Engineer: The target is a response regulator, possibly just one domain of it, and the site is a patch of helices and neighbouring loops. The binder is a nanobody.

Target sequence: MTYTMLIVDDSRVSRLMIRTLVATQRPHWHFLEASNTQEAIDHAIRESIQLAAMDLNTSSIDGFEAARQLHALQDDTKIVLLTANVEQSVRERAQHAQLHFIGKPVTEQTVADMLAIAEG

Starting nanobody: EVQLQASGGGFVQPGGSLRLSCAASGYTDSIRLVGWFRQAPGKEREFVSAINSDPDGETYYADSVKGRFTISRDNSKNTVYLQMNSLRAEDTATYYCAPRLLRGSGGYPGGQWYWGQGTQVTVSS

Here is the predicted structure of the unmutated complex.
Amino acid sequence: MTYTMLIVDDSRVSRLMIRTLVATQRPHWHFLEASNTQEAIDHAIRESIQLAAMDLNTSSIDGFEAARQLHALQDDTKIVLLTANVEQSVRERAQHAQLHFIGKPVTEQTVADMLAIAEG
Amino acid sequence: EVQLQASGGGFVQPGGSLRLSCAASGYTDSIRLVGWFRQAPGKEREFVSAINSDPDGETYYADSVKGRFTISRDNSKNTVYLQMNSLRAEDTATYYCAPRLLRGSGGYPGGQWYWGQGTQVTVSS
Repeated sequence: MTYTMLIVDDSRVSRLMIRTLVATQRPHWHFLEASNTQEAIDHAIRESIQLAAMDLNTSSIDGFEAARQLHALQDDTKIVLLTANVEQSVRERAQHAQLHFIGKPVTEQTVADMLAIAEG
Repeated sequence: EVQLQASGGGFVQPGGSLRLSCAASGYTDSIRLVGWFRQAPGKEREFVSAINSDPDGETYYADSVKGRFTISRDNSKNTVYLQMNSLRAEDTATYYCAPRLLRGSGGYPGGQWYWGQGTQVTVSS
């Protein structure tokens, strides 16, 4: 099955690293990139998204709000919030919103966890 | 299954208005969004507008139509409308309405748009 993955992060270097690591494991997946919430919404309207990896908070992105909007467009998208912030309040909010939460830095193990979420 | 039928197209002069209708039948509770798309000859189909099925009725518009087009719905008639004002020649296209369905509802996978027949809009002097 060919999956489409959306990568939402305002850093081009970060998006390239995530895309490269995932593509090494899944070379046939389709990849979409967004540097802000509006670009992510525009992609999700036009494309069916199976996995979205989102930086939790940046100056350009509210990860929880972006996740809400993606699910408003497609209810079965698997959404992974990426963050260095592992505080319990963030974990509880993610669980309440039915979102997945994975800590930075992004590594081969992080990618394996994301793939298990998308494919599992 | 769900079926959406687009209607209301026609010929209109630049600056004019037209209202398209998208009537839904079948398992309408399975609808996540109703979307309007358009395709001009020689071009790819492009997004125009959408409205979700939640009580708040969140709406979405392509930049090219913001401020000129308004999407709305009448749940008592299972119908979504696209009010098109200040029409321009570049709005000439076949307009399609399509549902996006909740995953698993009626056997439909999530995130797909299910295209039906379109209605022609021609904006010309």

How do they meet?

Analyst: Everything here is computed rather than measured, with effects on binding read from predicted complexes and their interface scores. Numbering is sequential along each chain, not by an antibody scheme. The nanobody's three CDR loops and nearby framework face the target around I41 to S48 and R68 to D76. Each trial alters the best design so far, which is called the template.

Engineer: What does E58W do in the binder's CDR2?

Analyst: It is inferior by the score and is dropped. E58 forms a salt bridge with target R68, whereas the uncharged tryptophan lies against target A72 and L73. Binder R32 loses its contacts with A72 and binder Y60 its packing with L73, suggesting that the big ring displaces its neighbours.

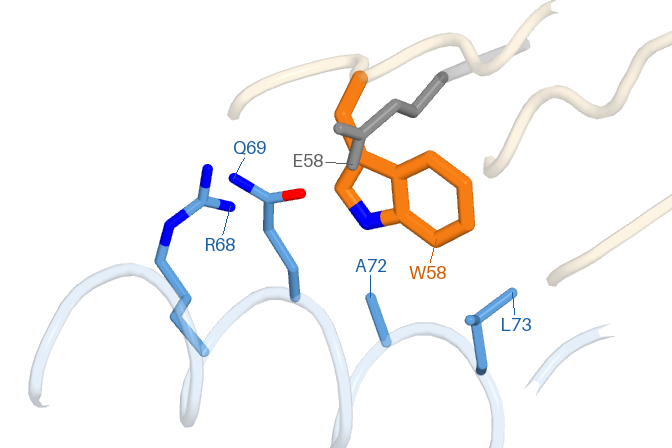
E58W near target R68, A72 and L73, with the old side chain gray, the new one orange and target residues blue. Here and below, any dashes link polar atoms that lie close in one sampled model; the text follows the consensus of the predictions, so the two can differ.

Engineer: And R100V, in CDR3?

Analyst: That is a large predicted loss. R100 hydrogen-bonds to the backbone of target A44, I45, E47 and L73, linking both stretches of the site. Valine's short side chain cannot donate such bonds, which may be why no reliable complex emerges.

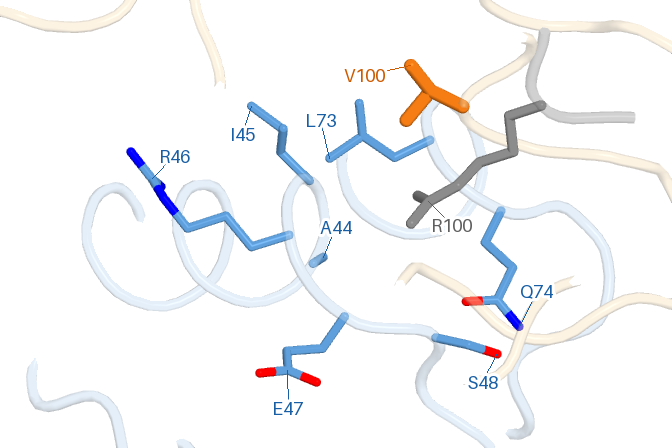
R100V laid onto the template's pose, near target A44, I45, E47 and L73.

Engineer: How does L33I in CDR1 fare?

Analyst: It is predicted to be damaging, so leucine stays. L33 rests against target L73, while isoleucine only grazes A72 and L73. Binder R32 gains contact with target D75 but loses its hydrogen bond to A72. Branching nearer the backbone may alter how this loop sits.

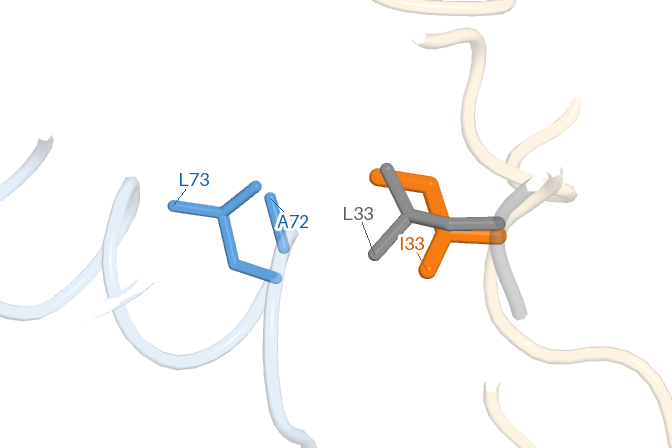
L33I beside target A72 and L73.

Engineer: What about L33M?

Analyst: This too is inferior by the score. Methionine keeps the packing with target L73. Elsewhere, binder R100 gains contact with target Q74 and binder L102 leaves target D75. These shifts do not clearly explain the result.

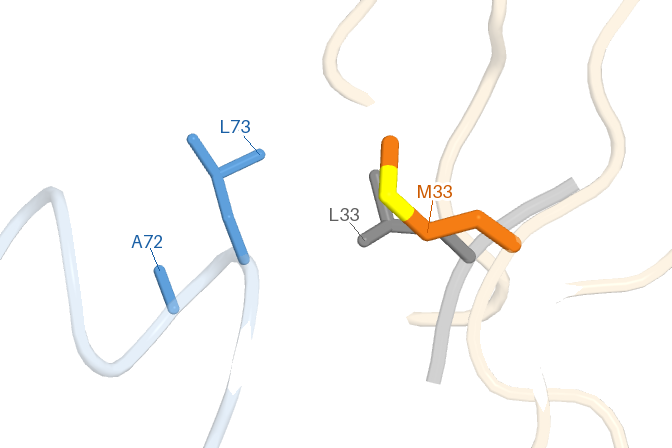
L33M beside target A72 and L73.

Engineer: What happens with R100G?

Analyst: The mutation is predicted to be severely damaging, and the nanobody cannot be placed with confidence. Glycine removes the whole side chain that reaches the target's backbone, and may loosen CDR3 as well.

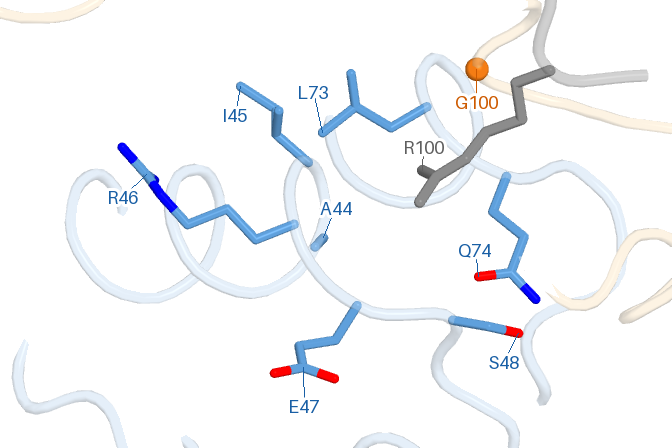
R100G laid onto the template's pose, near target A44, I45, E47 and L73.

Engineer: And R100K?

Analyst: It is far inferior by the score. Lysine keeps the bonds to target A44 and I45 and touches Q74, but misses E47 and L73. Despite new packing by binder R32 and F47, the salt bridge from binder E58 to target R68 disappears. In this template, a single amine apparently cannot replace arginine's broad, multi-donor tip.

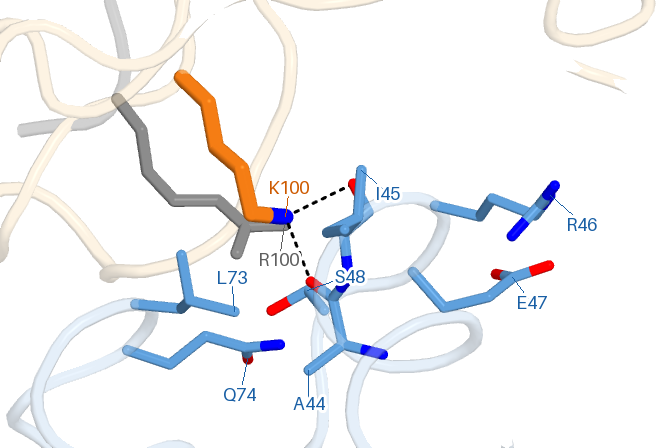
R100K among target A44, I45, E47, L73 and Q74.

Engineer: How does the L33Y trial come out?

Analyst: It gives a large predicted loss, with no dependable binding mode. Tyrosine's ring may be too bulky for the space where leucine meets target L73.

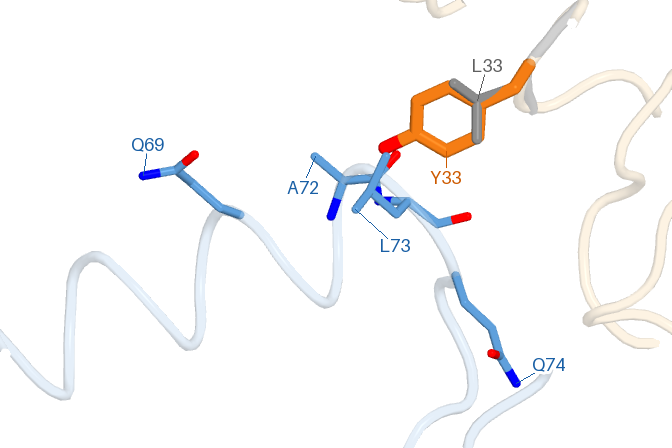
L33Y laid onto the template's pose, near target Q69, A72, L73 and Q74.

Engineer: What does R100Q do?

Analyst: Glutamine is far inferior by the score, and the docking becomes uncertain. Its amide can donate hydrogen bonds, but being shorter and neutral, it probably cannot span the target backbone groups that arginine joins.

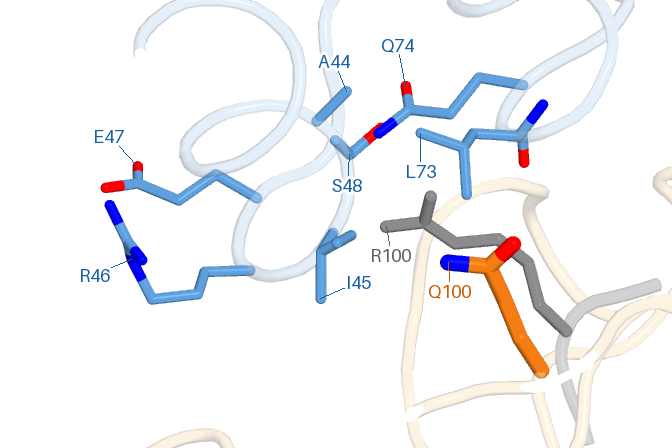
R100Q near target A44, I45, E47 and L73.

Engineer: And R100W?

Analyst: Another large predicted loss, again without a trustworthy complex. Tryptophan offers size, but a rigid ring with one donor seems a poor match for a cluster of backbone oxygens.

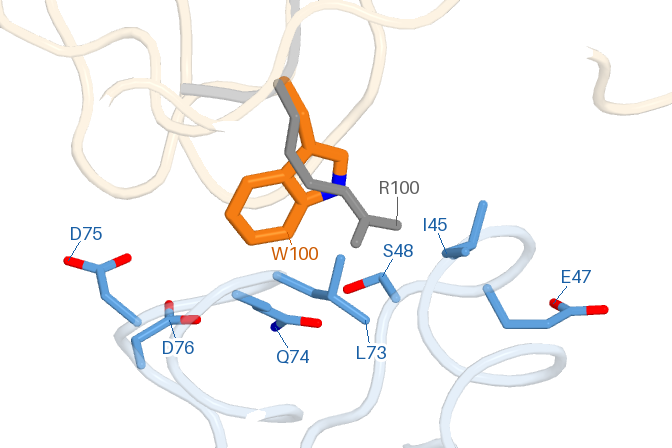
R100W laid onto the template's pose, near target I45, E47, L73 and Q74.

Engineer: What about R100D together with W113Y, both in CDR3?

Analyst: The pair is predicted to be highly damaging, and its placement is unresolved. Aspartate brings negative charge toward the oxygens that R100 bonds to, while tyrosine replaces a tryptophan that hydrogen-bonds to the backbone of target I45. The other R100 results make aspartate a likely cause, but the two effects cannot be separated.

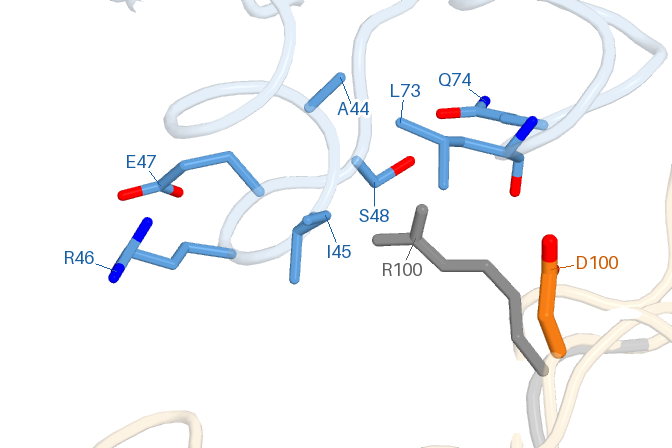
R100D laid onto the template's pose, near target A44, I45, E47 and L73.

Engineer: How does R32S in CDR1 compare?

Analyst: It is far inferior by the score, so the starting design remains the template. R32 lies against target A72 and hydrogen-bonds to its backbone. Serine may be too small to cover that surface, though there is no convincing pose to inspect.

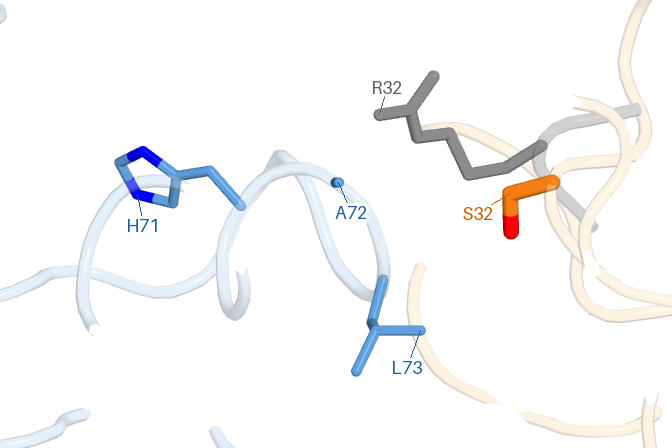
R32S near target H71, A72 and L73.

Engineer: What comes of E58D in CDR2 with L102R in CDR3?

Analyst: A predicted gain, and both mutations enter the template. The shorter aspartate preserves the salt bridge with target R68. R102 only brushes target D75, where leucine packs before the change, and binder R32 now packs and forms a salt bridge with D75. Binder G110 loses its backbone hydrogen bond to target S48. The new charge pair may help, but neither mutation can be credited alone.

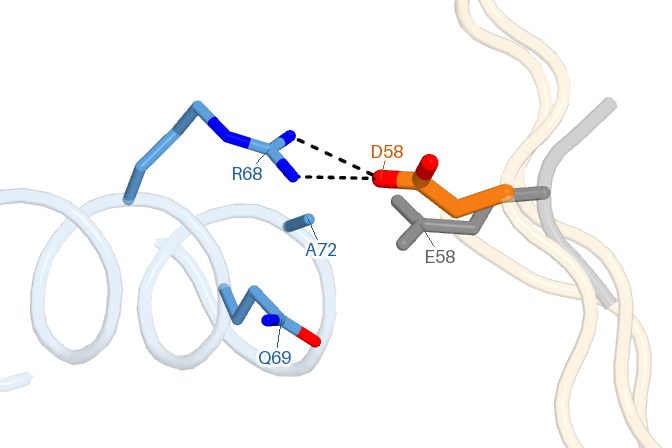
E58D near target R68, Q69 and A72.

Engineer: And R32L on that template?

Analyst: It is superior by the score and is carried forward. Leucine gives up the salt bridge with target D75 but nestles against Q74 and D75. Binder N52 gains a hydrogen bond to the backbone of target A72, and binder G110 regains its bond to target S48. Taken with serine's result, this suggests that position 32 needs enough bulk to pack more than it needs charge.

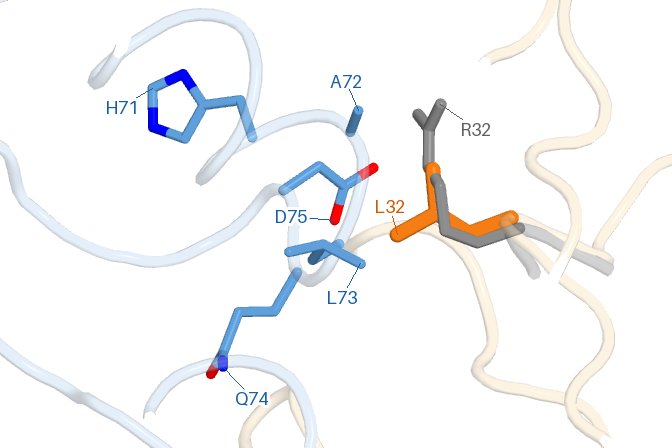
R32L near target A72, Q74 and D75.

Engineer: What does L33V combined with R100K do?

Analyst: The combination is predicted to be tolerated, scoring about level, so the template stays. Valine still meets target L73, which binder L32 now touches too. Lysine bonds to the backbone of target A44 and L73 but lacks arginine's bond to I45, and binder G110 loses a bond to target D76. Unlike in the earlier R100K trial, lysine links both stretches of the site. That may explain the difference, but whether it stems from valine or the changed template is unknown.

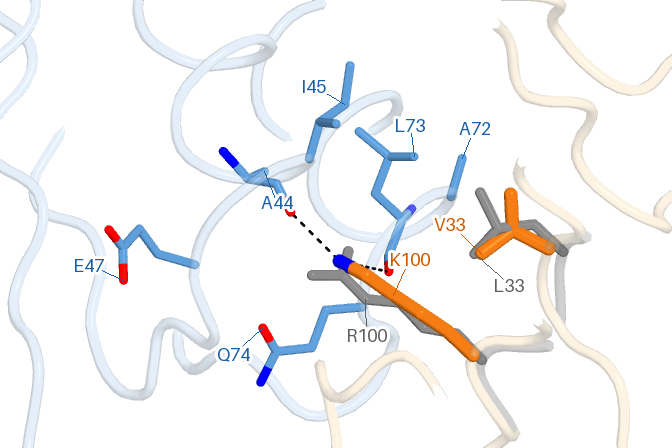
R100K and L33V near target A44, I45, A72 and L73.

Engineer: How about R100W with Q112H, both in CDR3?

Analyst: That is a large predicted loss, leaving no credible docked arrangement. Binder Q112 has no consistent target contact, whereas R100 bonds to target A44, I45 and L73. Tryptophan is the likelier cause given its earlier result, although histidine is not tested alone.

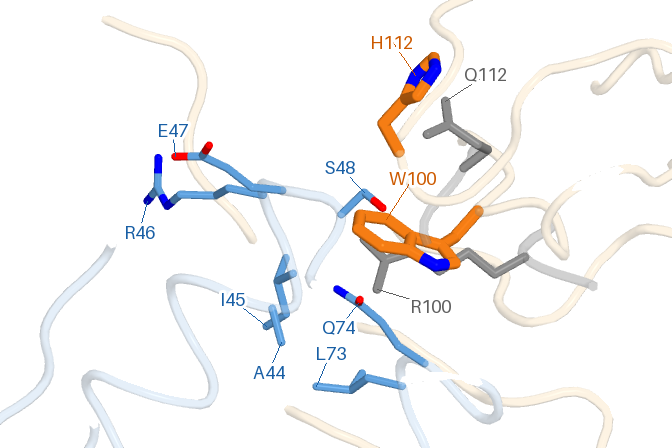
R100W and Q112H with target A44, I45, L73 and Q74.

Engineer: And L33A?

Analyst: It is essentially neutral by the score and is not adopted. Alanine only skims target A72 and L73, and binder N52 loses its bond to A72. However, binder L32 reaches target L73, binder D54 forms a salt bridge with target R68, and binder Y60 hydrogen-bonds to target Q69. These contacts may offset leucine's lost packing.

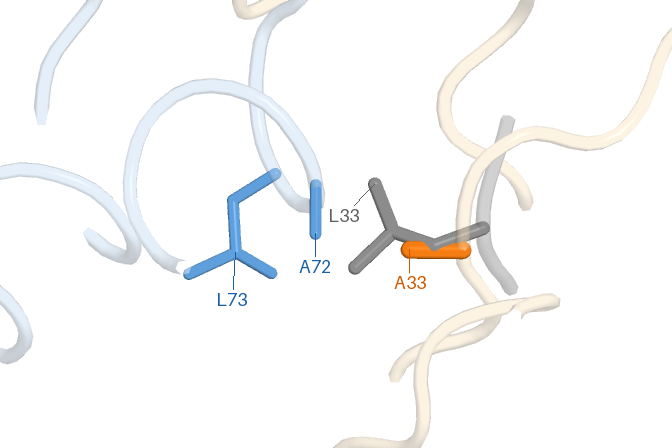
L33A beside target A72 and L73.

Engineer: Which design is best overall?

Analyst: The one carrying R32L, E58D and L102R. It is far superior to the start by the score, and its interface is confidently predicted.

Final sequence: EVQLQASGGGFVQPGGSLRLSCAASGYTDSILLVGWFRQAPGKEREFVSAINSDPDGDTYYADSVKGRFTISRDNSKNTVYLQMNSLRAEDTATYYCAPRLRRGSGGYPGGQWYWGQGTQVTVSS

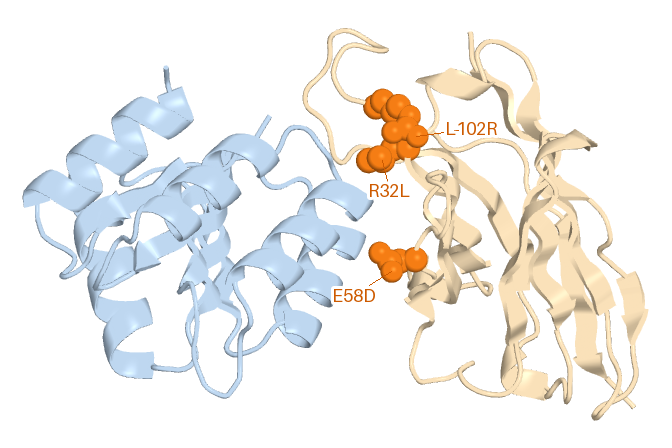
The final complex, with the target pale blue, the binder pale orange and side chains that differ from the start as orange spheres.

Engineer: So what does this target want from a binder?

Analyst: The predictions favor a long, positive hydrogen-bond donor at binder position 100, bridging the target's backbone around A44 and L73. Arginine is the dependable choice, and lysine is tolerated in only one setting. They also favor leucine at 32 against target Q74 and D75, and an acidic residue at 58 facing target R68, with aspartate tested only alongside L102R. Leucine suits 33 beside target L73, while the later template accepts alanine, or valine paired with R100K.

Around these, binder F47 and Y60 cover hydrophobic target I45, I41 and L73, and binder N52, R103, G110 and W113 add hydrogen bonds, though none is tested alone. The predictions argue against small, neutral or aromatic residues at 100, and probably acidic ones. They also disfavor serine at 32, tryptophan at 58, and isoleucine, methionine or especially tyrosine at 33, at least in the starting design.